Client: How does my starting design, an 82-residue minibinder, sit on its target, an SseB N-terminal domain-containing protein from Janthinobacterium?

Target: MTATPVLTPLKSAFQQSRAENNIELILPELLAAQLHVVIGGQSEQIDLFLVPSPNPERRCVTVAEDPAFLAGIAFPNIPVTGAQLLASIPAEIEVVILHGDGANYLTREQLAWFRRMLAPAA

Starting design: SIEEFRRIASYLQFLLNLPEGFKYGENGGYYSKRDALRAAREWLKEVIEELKEYIRENDDEESREVLEELKEILKEYEEYLQ

Predicted structure:
Amino acid sequence: MTATPVLTPLKSAFQQSRAENNIELILPELLAAQLHVVIGGQSEQIDLFLVPSPNPERRCVTVAEDPAFLAGIAFPNIPVTGAQLLASIPAEIEVVILHGDGANYLTREQLAWFRRMLAPAA
Amino acid sequence: SIEEFRRIASYLQFLLNLPEGFKYGENGGYYSKRDALRAAREWLKEVIEELKEYIRENDDEESREVLEELKEILKEYEEYLQ
């Protein structure tokens, strides 16, 4: 049984970002989104499940707005906000967001840029 | 643990089962199912070597069964990617 893809604000933001060549459009929707993150197992600390990114020299976490898109992956998942995700994953780790019939991909450079945008003003 | 290797196998099978039109989008481009499987194949080779090392220290029937499962998955990856 496959999940039915829907156009969410986050997915729409990715589409608009590509159309306008402006990654800034993604950030507000990313921060607000609830993302189910695949983890390595139960522990008192999050043990991320890291897999090759589309760039095979890099690693990523796999997330989805709807946990149904993670069906078939035996590892557990937990819900976090996009803001919590950005704050918690290591700087070198990338993000793949599954939408069912496709995915969106955030490189470590894009994630670093987002973190700089969120840093408090001096 | 051996359960981690079993779960890795499930993820590798999940990738094989992705729709043929599946794309990883990014600003300025897309990566395909084929690209993802190519990257995962190289990781799978590493995982197999790690499990062989695990078996040298923790040899049992369950571990050997998982190793054979991973080798079979690798054959499927190679068939897809050729």

Consultant: Every structure and binding outcome here is computed, not measured. The binder's first helix lies against target Phe49, Val51 and Gly72 through Phe75. Its first strand pairs with the backbone of target Ala103 and Tyr105, and its second helix covers target Pro52 and Pro56.

Client: One variant has leucine in place of Ile8, glycine in place of Ser10, histidine in place of Phe14 and threonine in place of Tyr31. The originals touch target Phe75, Ala74, Leu98 and Pro54, respectively, among others. Is predicted binding better or worse?

Consultant: Far worse, with no reliable placement on the target. Lost hydrophobic surface and a floppier helix may both contribute.

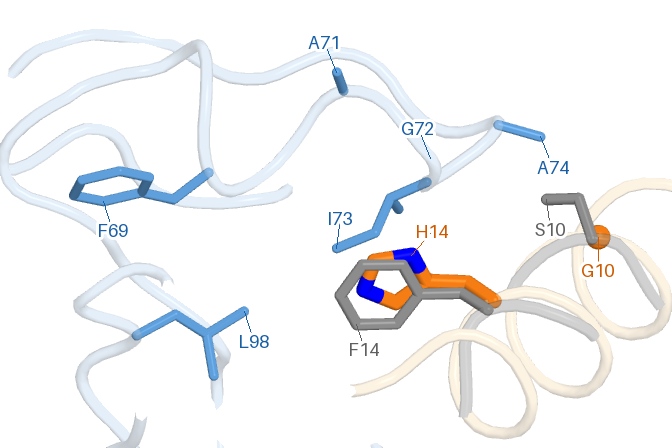
Histidine in place of binder Phe14 and glycine in place of Ser10, near target Ile73, Ala74 and Leu98, with old side chains gray, new ones orange and target residues blue. Dashes in these pictures mark polar contacts in a single prediction; a bond that most other predictions lack is treated as absent in the text.

Client: Take isoleucine in place of Glu4, valine in place of Asn27, phenylalanine in place of Ala39 and asparagine in place of Trp43. Glu4 grazes target Phe75, Asn27 hydrogen-bonds to Ser17, Ala39 meets Pro56, and Trp43 covers Phe49, Val51 and Pro52. Worth pursuing?

Consultant: No, predicted binding is far worse, and the pose is uncertain. Putting a small polar residue against that hydrophobic patch is one suspect.

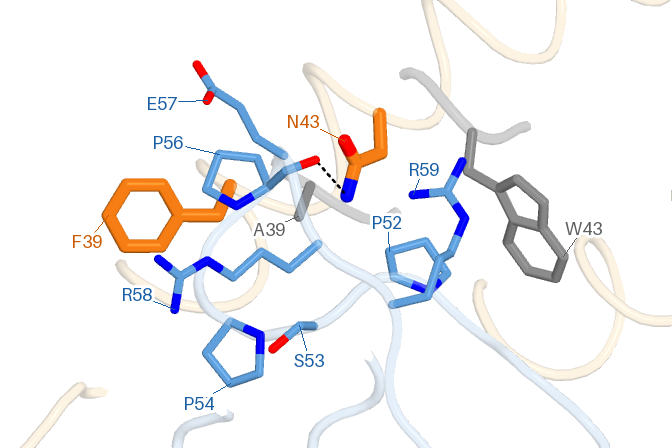
Asparagine in place of binder Trp43 and phenylalanine in place of Ala39, near target Pro52 and Pro56.

Client: Does methionine in place of Phe22, a loop residue lying across target Asp101, Gly102 and Ala103, gain or lose predicted affinity?

Consultant: It loses affinity in the model. Methionine keeps only Gly102, and binder Lys23 loses its backbone bond to target Ala103. A flat ring probably fits this stretch better.

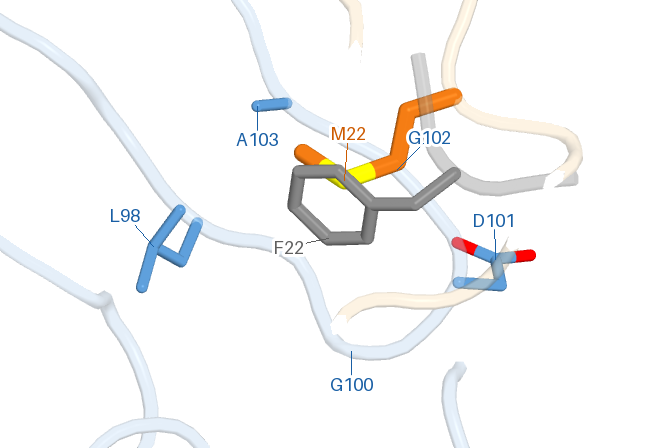
Methionine in place of binder Phe22, near target Asp101, Gly102 and Ala103.

Client: Consider leucine in place of Phe14, threonine in place of Phe22, leucine in place of Gly25 and tyrosine in place of Glu46. The rings meet target Ile73 and Gly102, Gly25 pairs with the target strand, and Glu46 skims Arg59. Does this hurt?

Consultant: Yes, predicted binding falls sharply, and no convincing complex emerges. Removing both rings may be responsible.

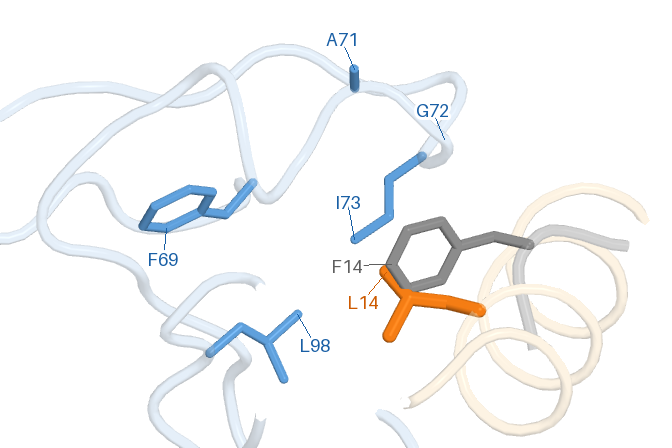
Leucine in place of binder Phe14, near target Gly72, Ile73 and Leu98.

Client: Suppose leucine in place of Glu4, glutamine in place of Arg7, aspartate in place of Asn27 and alanine in place of Glu46. Arg7 rests on target Ala74 and Phe75; the others reach Phe75, Ser17 and Arg59. Worse or better?

Consultant: Worse, as modelled. Leu4 meets target Phe75, Gln7 hydrogen-bonds to Ala74, Asp27 forms a salt bridge with Arg18, and Ala46 makes no lasting contact. These largely favorable contacts don't explain the decline.

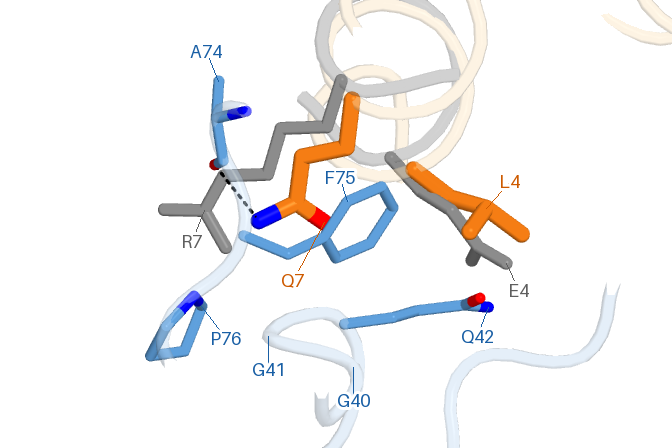
Glutamine in place of binder Arg7 and leucine in place of Glu4, near target Ala74 and Phe75.

Client: How does glutamate in place of Arg7, beside target Ala74 and Phe75, with tyrosine in place of Phe22, over Gly102, compare with the running best?

Consultant: It is predicted to bind far worse. Tyr22 adds a hydrogen bond to target Gly102, but Glu7 loses Ala74 and binder Ile8 leaves target Phe75. The charge reversal may unseat the helix, though neither edit is isolated.

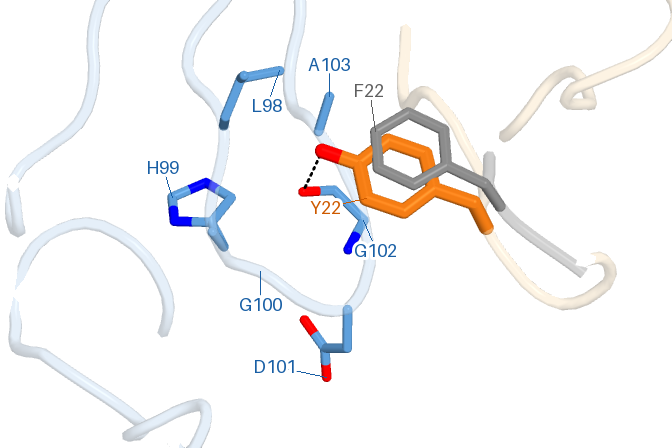
Tyrosine in place of binder Phe22, near target Gly100 through Ala103.

Client: Is threonine in place of Ser10, with tyrosine in place of Trp43, worth pursuing? Ser10 bonds to the target's Ala74 backbone, and Trp43 covers Phe49, Val51 and Pro52.

Consultant: No, computed binding is far worse. Thr10 touches target Ala74 without the hydrogen bond, and Tyr43 keeps only Pro52. Either edit could be responsible.

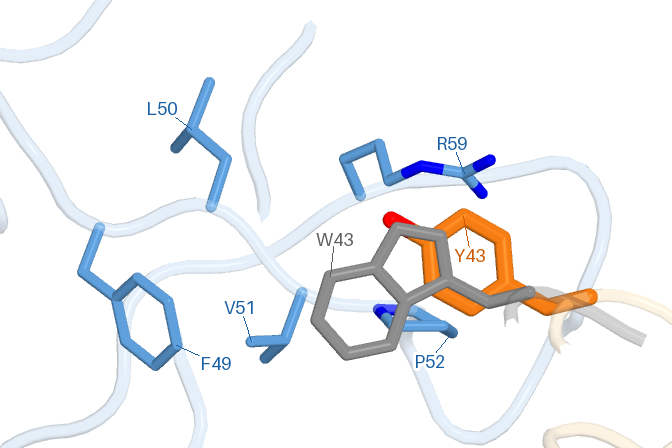
Tyrosine in place of binder Trp43, near target Phe49, Val51 and Pro52.

Client: Take tyrosine in place of Glu4, isoleucine in place of Tyr24, phenylalanine in place of Tyr31 and phenylalanine in place of Trp43. Glu4 grazes target Phe75, both tyrosines flank Pro54, and Trp43 spans Phe49, Val51 and Pro52. Gain or loss?

Consultant: It gains predicted affinity and becomes the running best. Tyr4 settles against target Phe75, Ile24 and Phe31 still meet Pro54, and Phe43 keeps only Pro52. Ring contact with Phe75 may help, but the credit is shared.

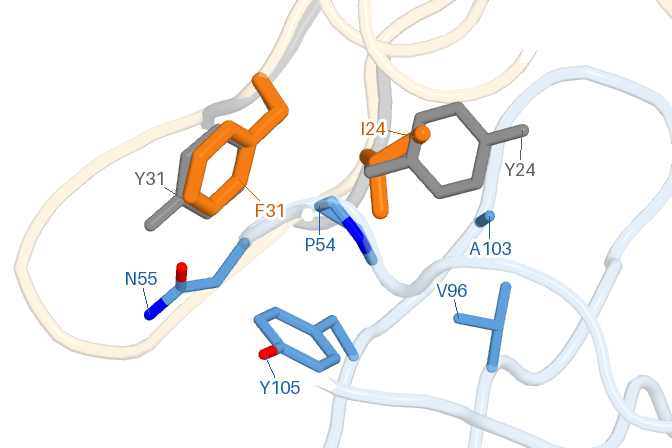
Isoleucine in place of binder Tyr24 and phenylalanine in place of Tyr31, near target Pro54, Ala103 and Tyr105.

Client: Now glutamate in place of Tyr4, alanine in place of Ser10, tyrosine in place of Phe14 and lysine in place of Asn27. The originals meet target Phe75, Ala74, Leu98 and, faintly, Arg18. Does this hurt?

Consultant: Yes, predicted binding is far worse, with no trustworthy pose. Giving up both the Tyr4 ring and the Ser10 hydroxyl may loosen the helix.

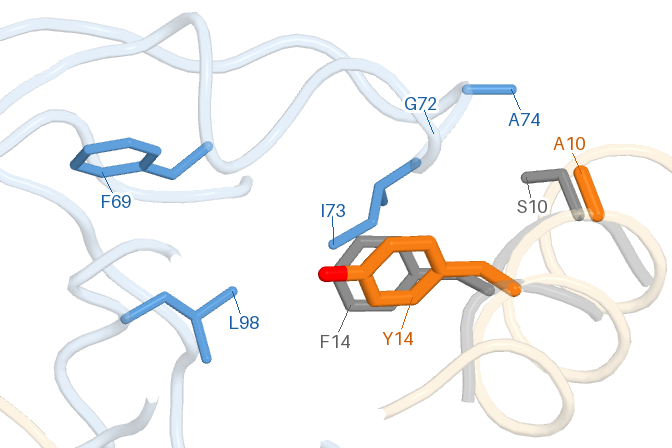
Tyrosine in place of binder Phe14 and alanine in place of Ser10, overlaid on the earlier design's pose near target Ile73, Ala74 and Leu98.

Client: Would serine in place of Arg7, against target Ala74 and Phe75, and tyrosine in place of Phe31, against Pro54 and Tyr105, make things worse or better?

Consultant: Far worse, by prediction. Tyr31 keeps those contacts, but Ser7 trades target Ala74 for Phe49, and binder Tyr4 and Ile8 both leave target Phe75. Arginine's long side chain may help seat this helix.

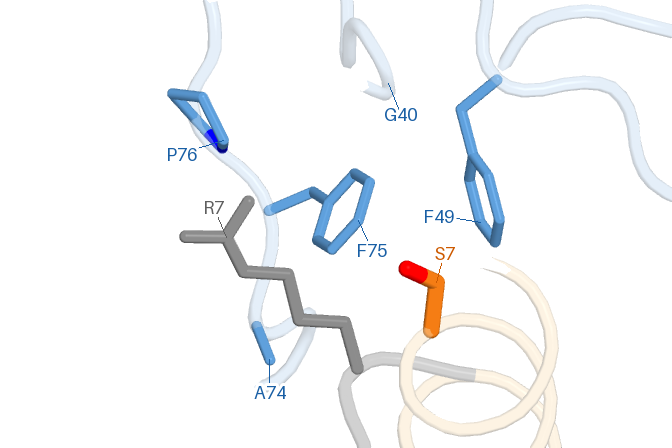
Serine in place of binder Arg7, near target Phe49, Ala74 and Phe75.

Client: What about threonine in place of Ala36 and histidine in place of Ala40? Neither second-helix alanine consistently touches the target. Better or worse?

Consultant: Predicted binding is better, and both edits join the running best. His40 reaches target Pro52, while Thr36 stays clear. Ring-against-proline packing may outweigh contacts lost at binder Ser10 and Phe22, though histidine's share isn't isolated.

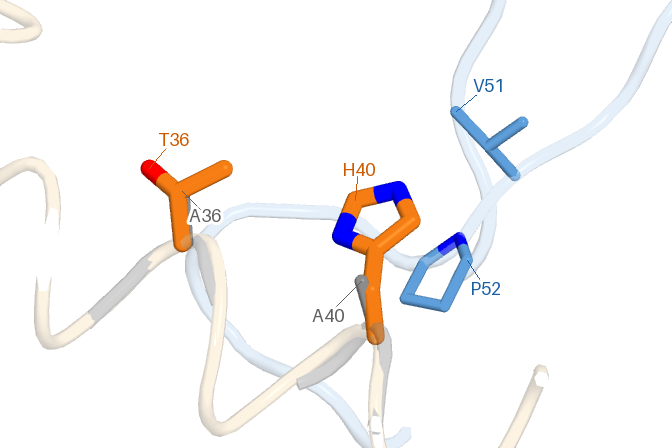
Histidine in place of binder Ala40 and threonine in place of Ala36, near target Val51 and Pro52.

Client: Is leucine in place of Phe22, which now rests on target Gly102 alone, worth pursuing?

Consultant: No, it is expected to bind worse. Leucine only brushes Gly102, binder Phe14 loses target Leu98, and binder Ile24 loses target Pro54 and Tyr105. As with methionine, hydrophobicity seems insufficient without the ring.

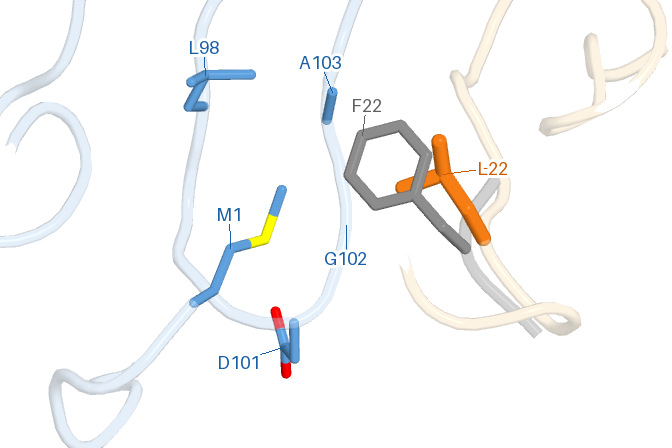
Leucine in place of binder Phe22, near target Leu98 and Gly102.

Client: Consider phenylalanine in place of Tyr11, phenylalanine in place of Ile24, glycine in place of Ala39 and tyrosine in place of Phe43. Tyr11 touches target Phe49, Val51 and Ile73; Ile24 touches Pro54, Ala103 and Tyr105; the others lie by Pro52. Gain or loss?

Consultant: It loses predicted affinity. Phe11 and Tyr43 preserve their contacts and Gly39 remains marginal, but Phe24 merely skims target Ala103. That lost packing may matter, as may glycine in a helix.

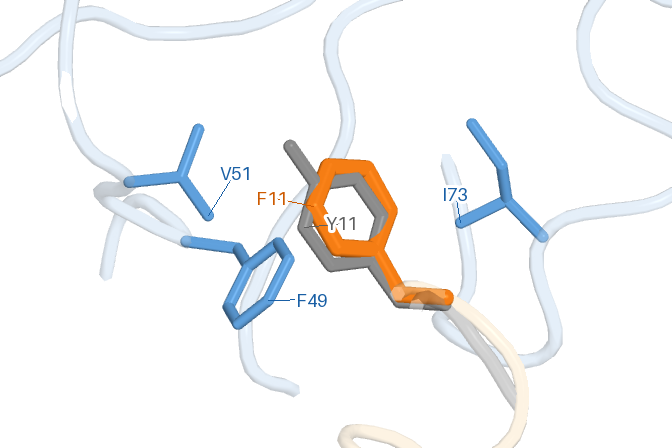
Phenylalanine in place of binder Tyr11, near target Phe49, Val51 and Ile73.

Client: Does proline in place of Ile8, against target Phe49 and Phe75, with tryptophan in place of Phe31, against Pro54 and Tyr105, hurt?

Consultant: Yes, severely in the prediction, which finds no dependable placement. Proline could break the helix, and tryptophan could crowd its site.

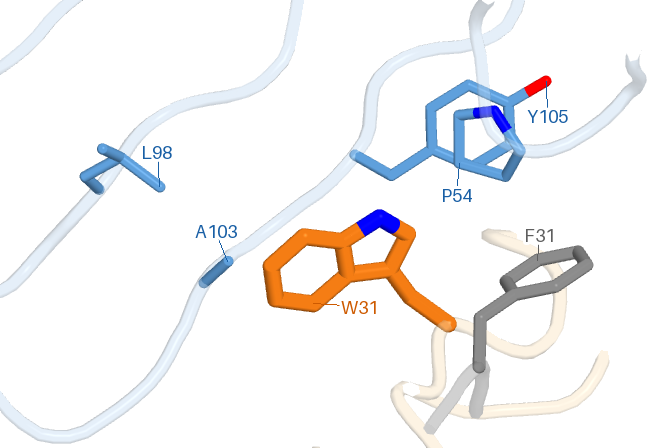
Tryptophan in place of binder Phe31, near target Pro54 and Tyr105.

Client: Would tyrosine in place of Phe31 alone, at that same Pro54 and Tyr105 site, be worse or better?

Consultant: Neither; predicted binding is about the same, and Phe31 stays. The ring keeps both partners, so the hydroxyl seems tolerated. That points toward Ser7 in the earlier pairing, although the background differs.

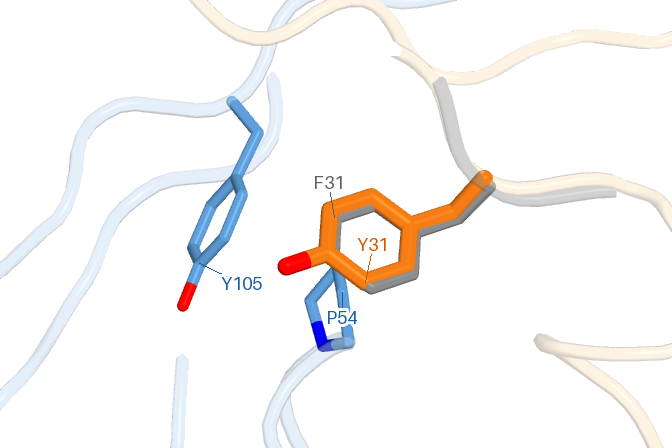
Tyrosine in place of binder Phe31, near target Pro54 and Tyr105.

Client: Take aspartate in place of Tyr11, which covers target Phe49, Val51 and Ile73, and glutamine in place of Glu26, beside Tyr105. Better or worse than the running best?

Consultant: Worse, as computed. Gln26 retains target Tyr105, while Asp11 bonds to the Ala74 backbone but abandons Phe49 and Val51. A short, charged side chain probably suits this hydrophobic patch poorly.

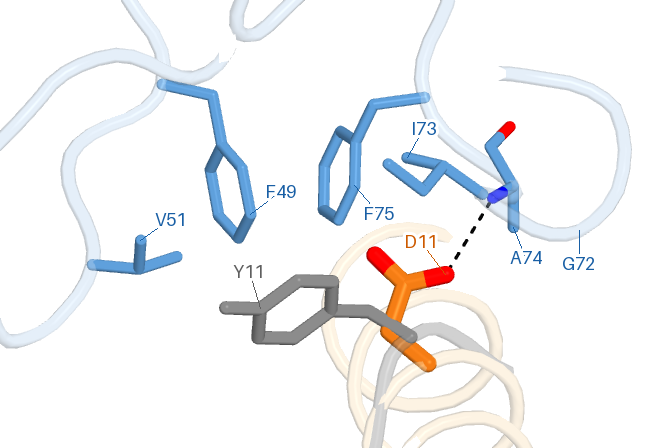
Aspartate in place of binder Tyr11, near target Phe49, Val51, Ile73 and Ala74.

Client: Is tyrosine in place of Gly25, whose backbone pairs with target Ala103 and Tyr105, worth pursuing?

Consultant: Yes, it is predicted to bind better and becomes the running best. The pairing survives, the ring meets target Arg18, and binder Ser10 and Phe22 recover their lost contacts. Tyrosine favors strands more than glycine does, and may add a cation–pi interaction.

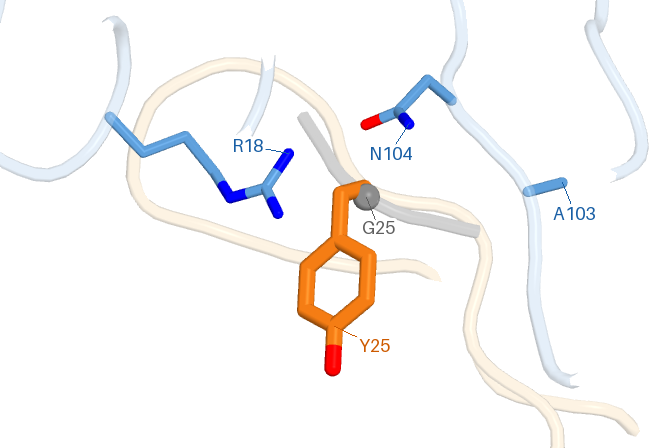
Tyrosine in place of binder Gly25, near target Arg18, Ala103 and Asn104.

Client: Does tyrosine in place of Phe14, against target Gly72, Ile73 and Leu98, with tyrosine in place of Phe43, against Pro52, gain or lose?

Consultant: Neither; predicted affinity is roughly conserved, and the running best stands. Tyr14 loses target Leu98 and binder Ser10 loses its hydrogen bond, while Tyr43 keeps target Pro52. Retaining both rings may be enough.

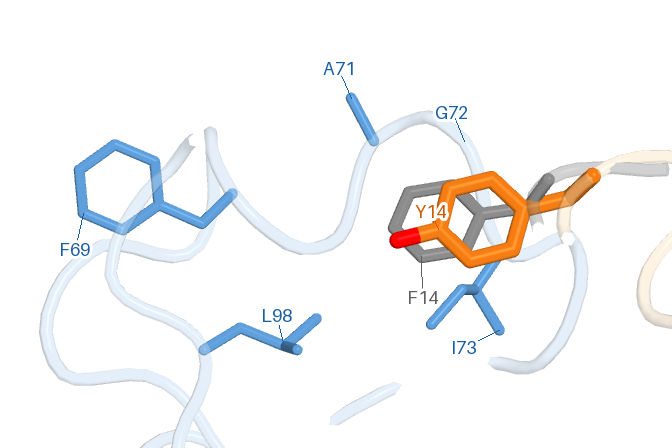
Tyrosine in place of binder Phe14, near target Gly72, Ile73 and Leu98.

Client: Which design is best overall?

Consultant: The one carrying Tyr4, Ile24, Tyr25, Phe31, Thr36, His40 and Phe43. It is predicted to bind far better than the start, with a confidently modelled interface.

Final design: SIEYFRRIASYLQFLLNLPEGFKIYENGGYFSKRDTLRAHREFLKEVIEELKEYIRENDDEESREVLEELKEILKEYEEYLQ

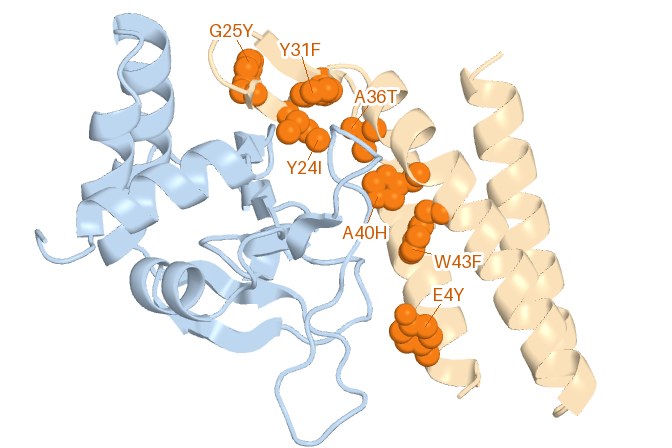
The whole final complex, with the target pale blue, the binder pale orange and side chains differing from the start as orange spheres.

Client: What does this target want from a binder?

Consultant: The predictions favor a helix presenting Tyr4, Arg7 and Ile8 to target Phe75, rings at binder positions 11 and 14 around target Ile73, and Ser10 near the target's Ala74 backbone. They also favor binder rings at 31, 40 and 43 over target Pro54 and Pro52, with Ile24 alongside. The single edits give the firmest guidance: phenylalanine at 22 over target Gly102, and tyrosine at 25, pairing with the target strand while reaching Arg18.

The predictions argue against methionine or leucine at 22. Less certainly, since these come with other edits, they argue against replacing Arg7 or Ser10, proline at 8, a charge at 11, and losing the ring at 14 or 43.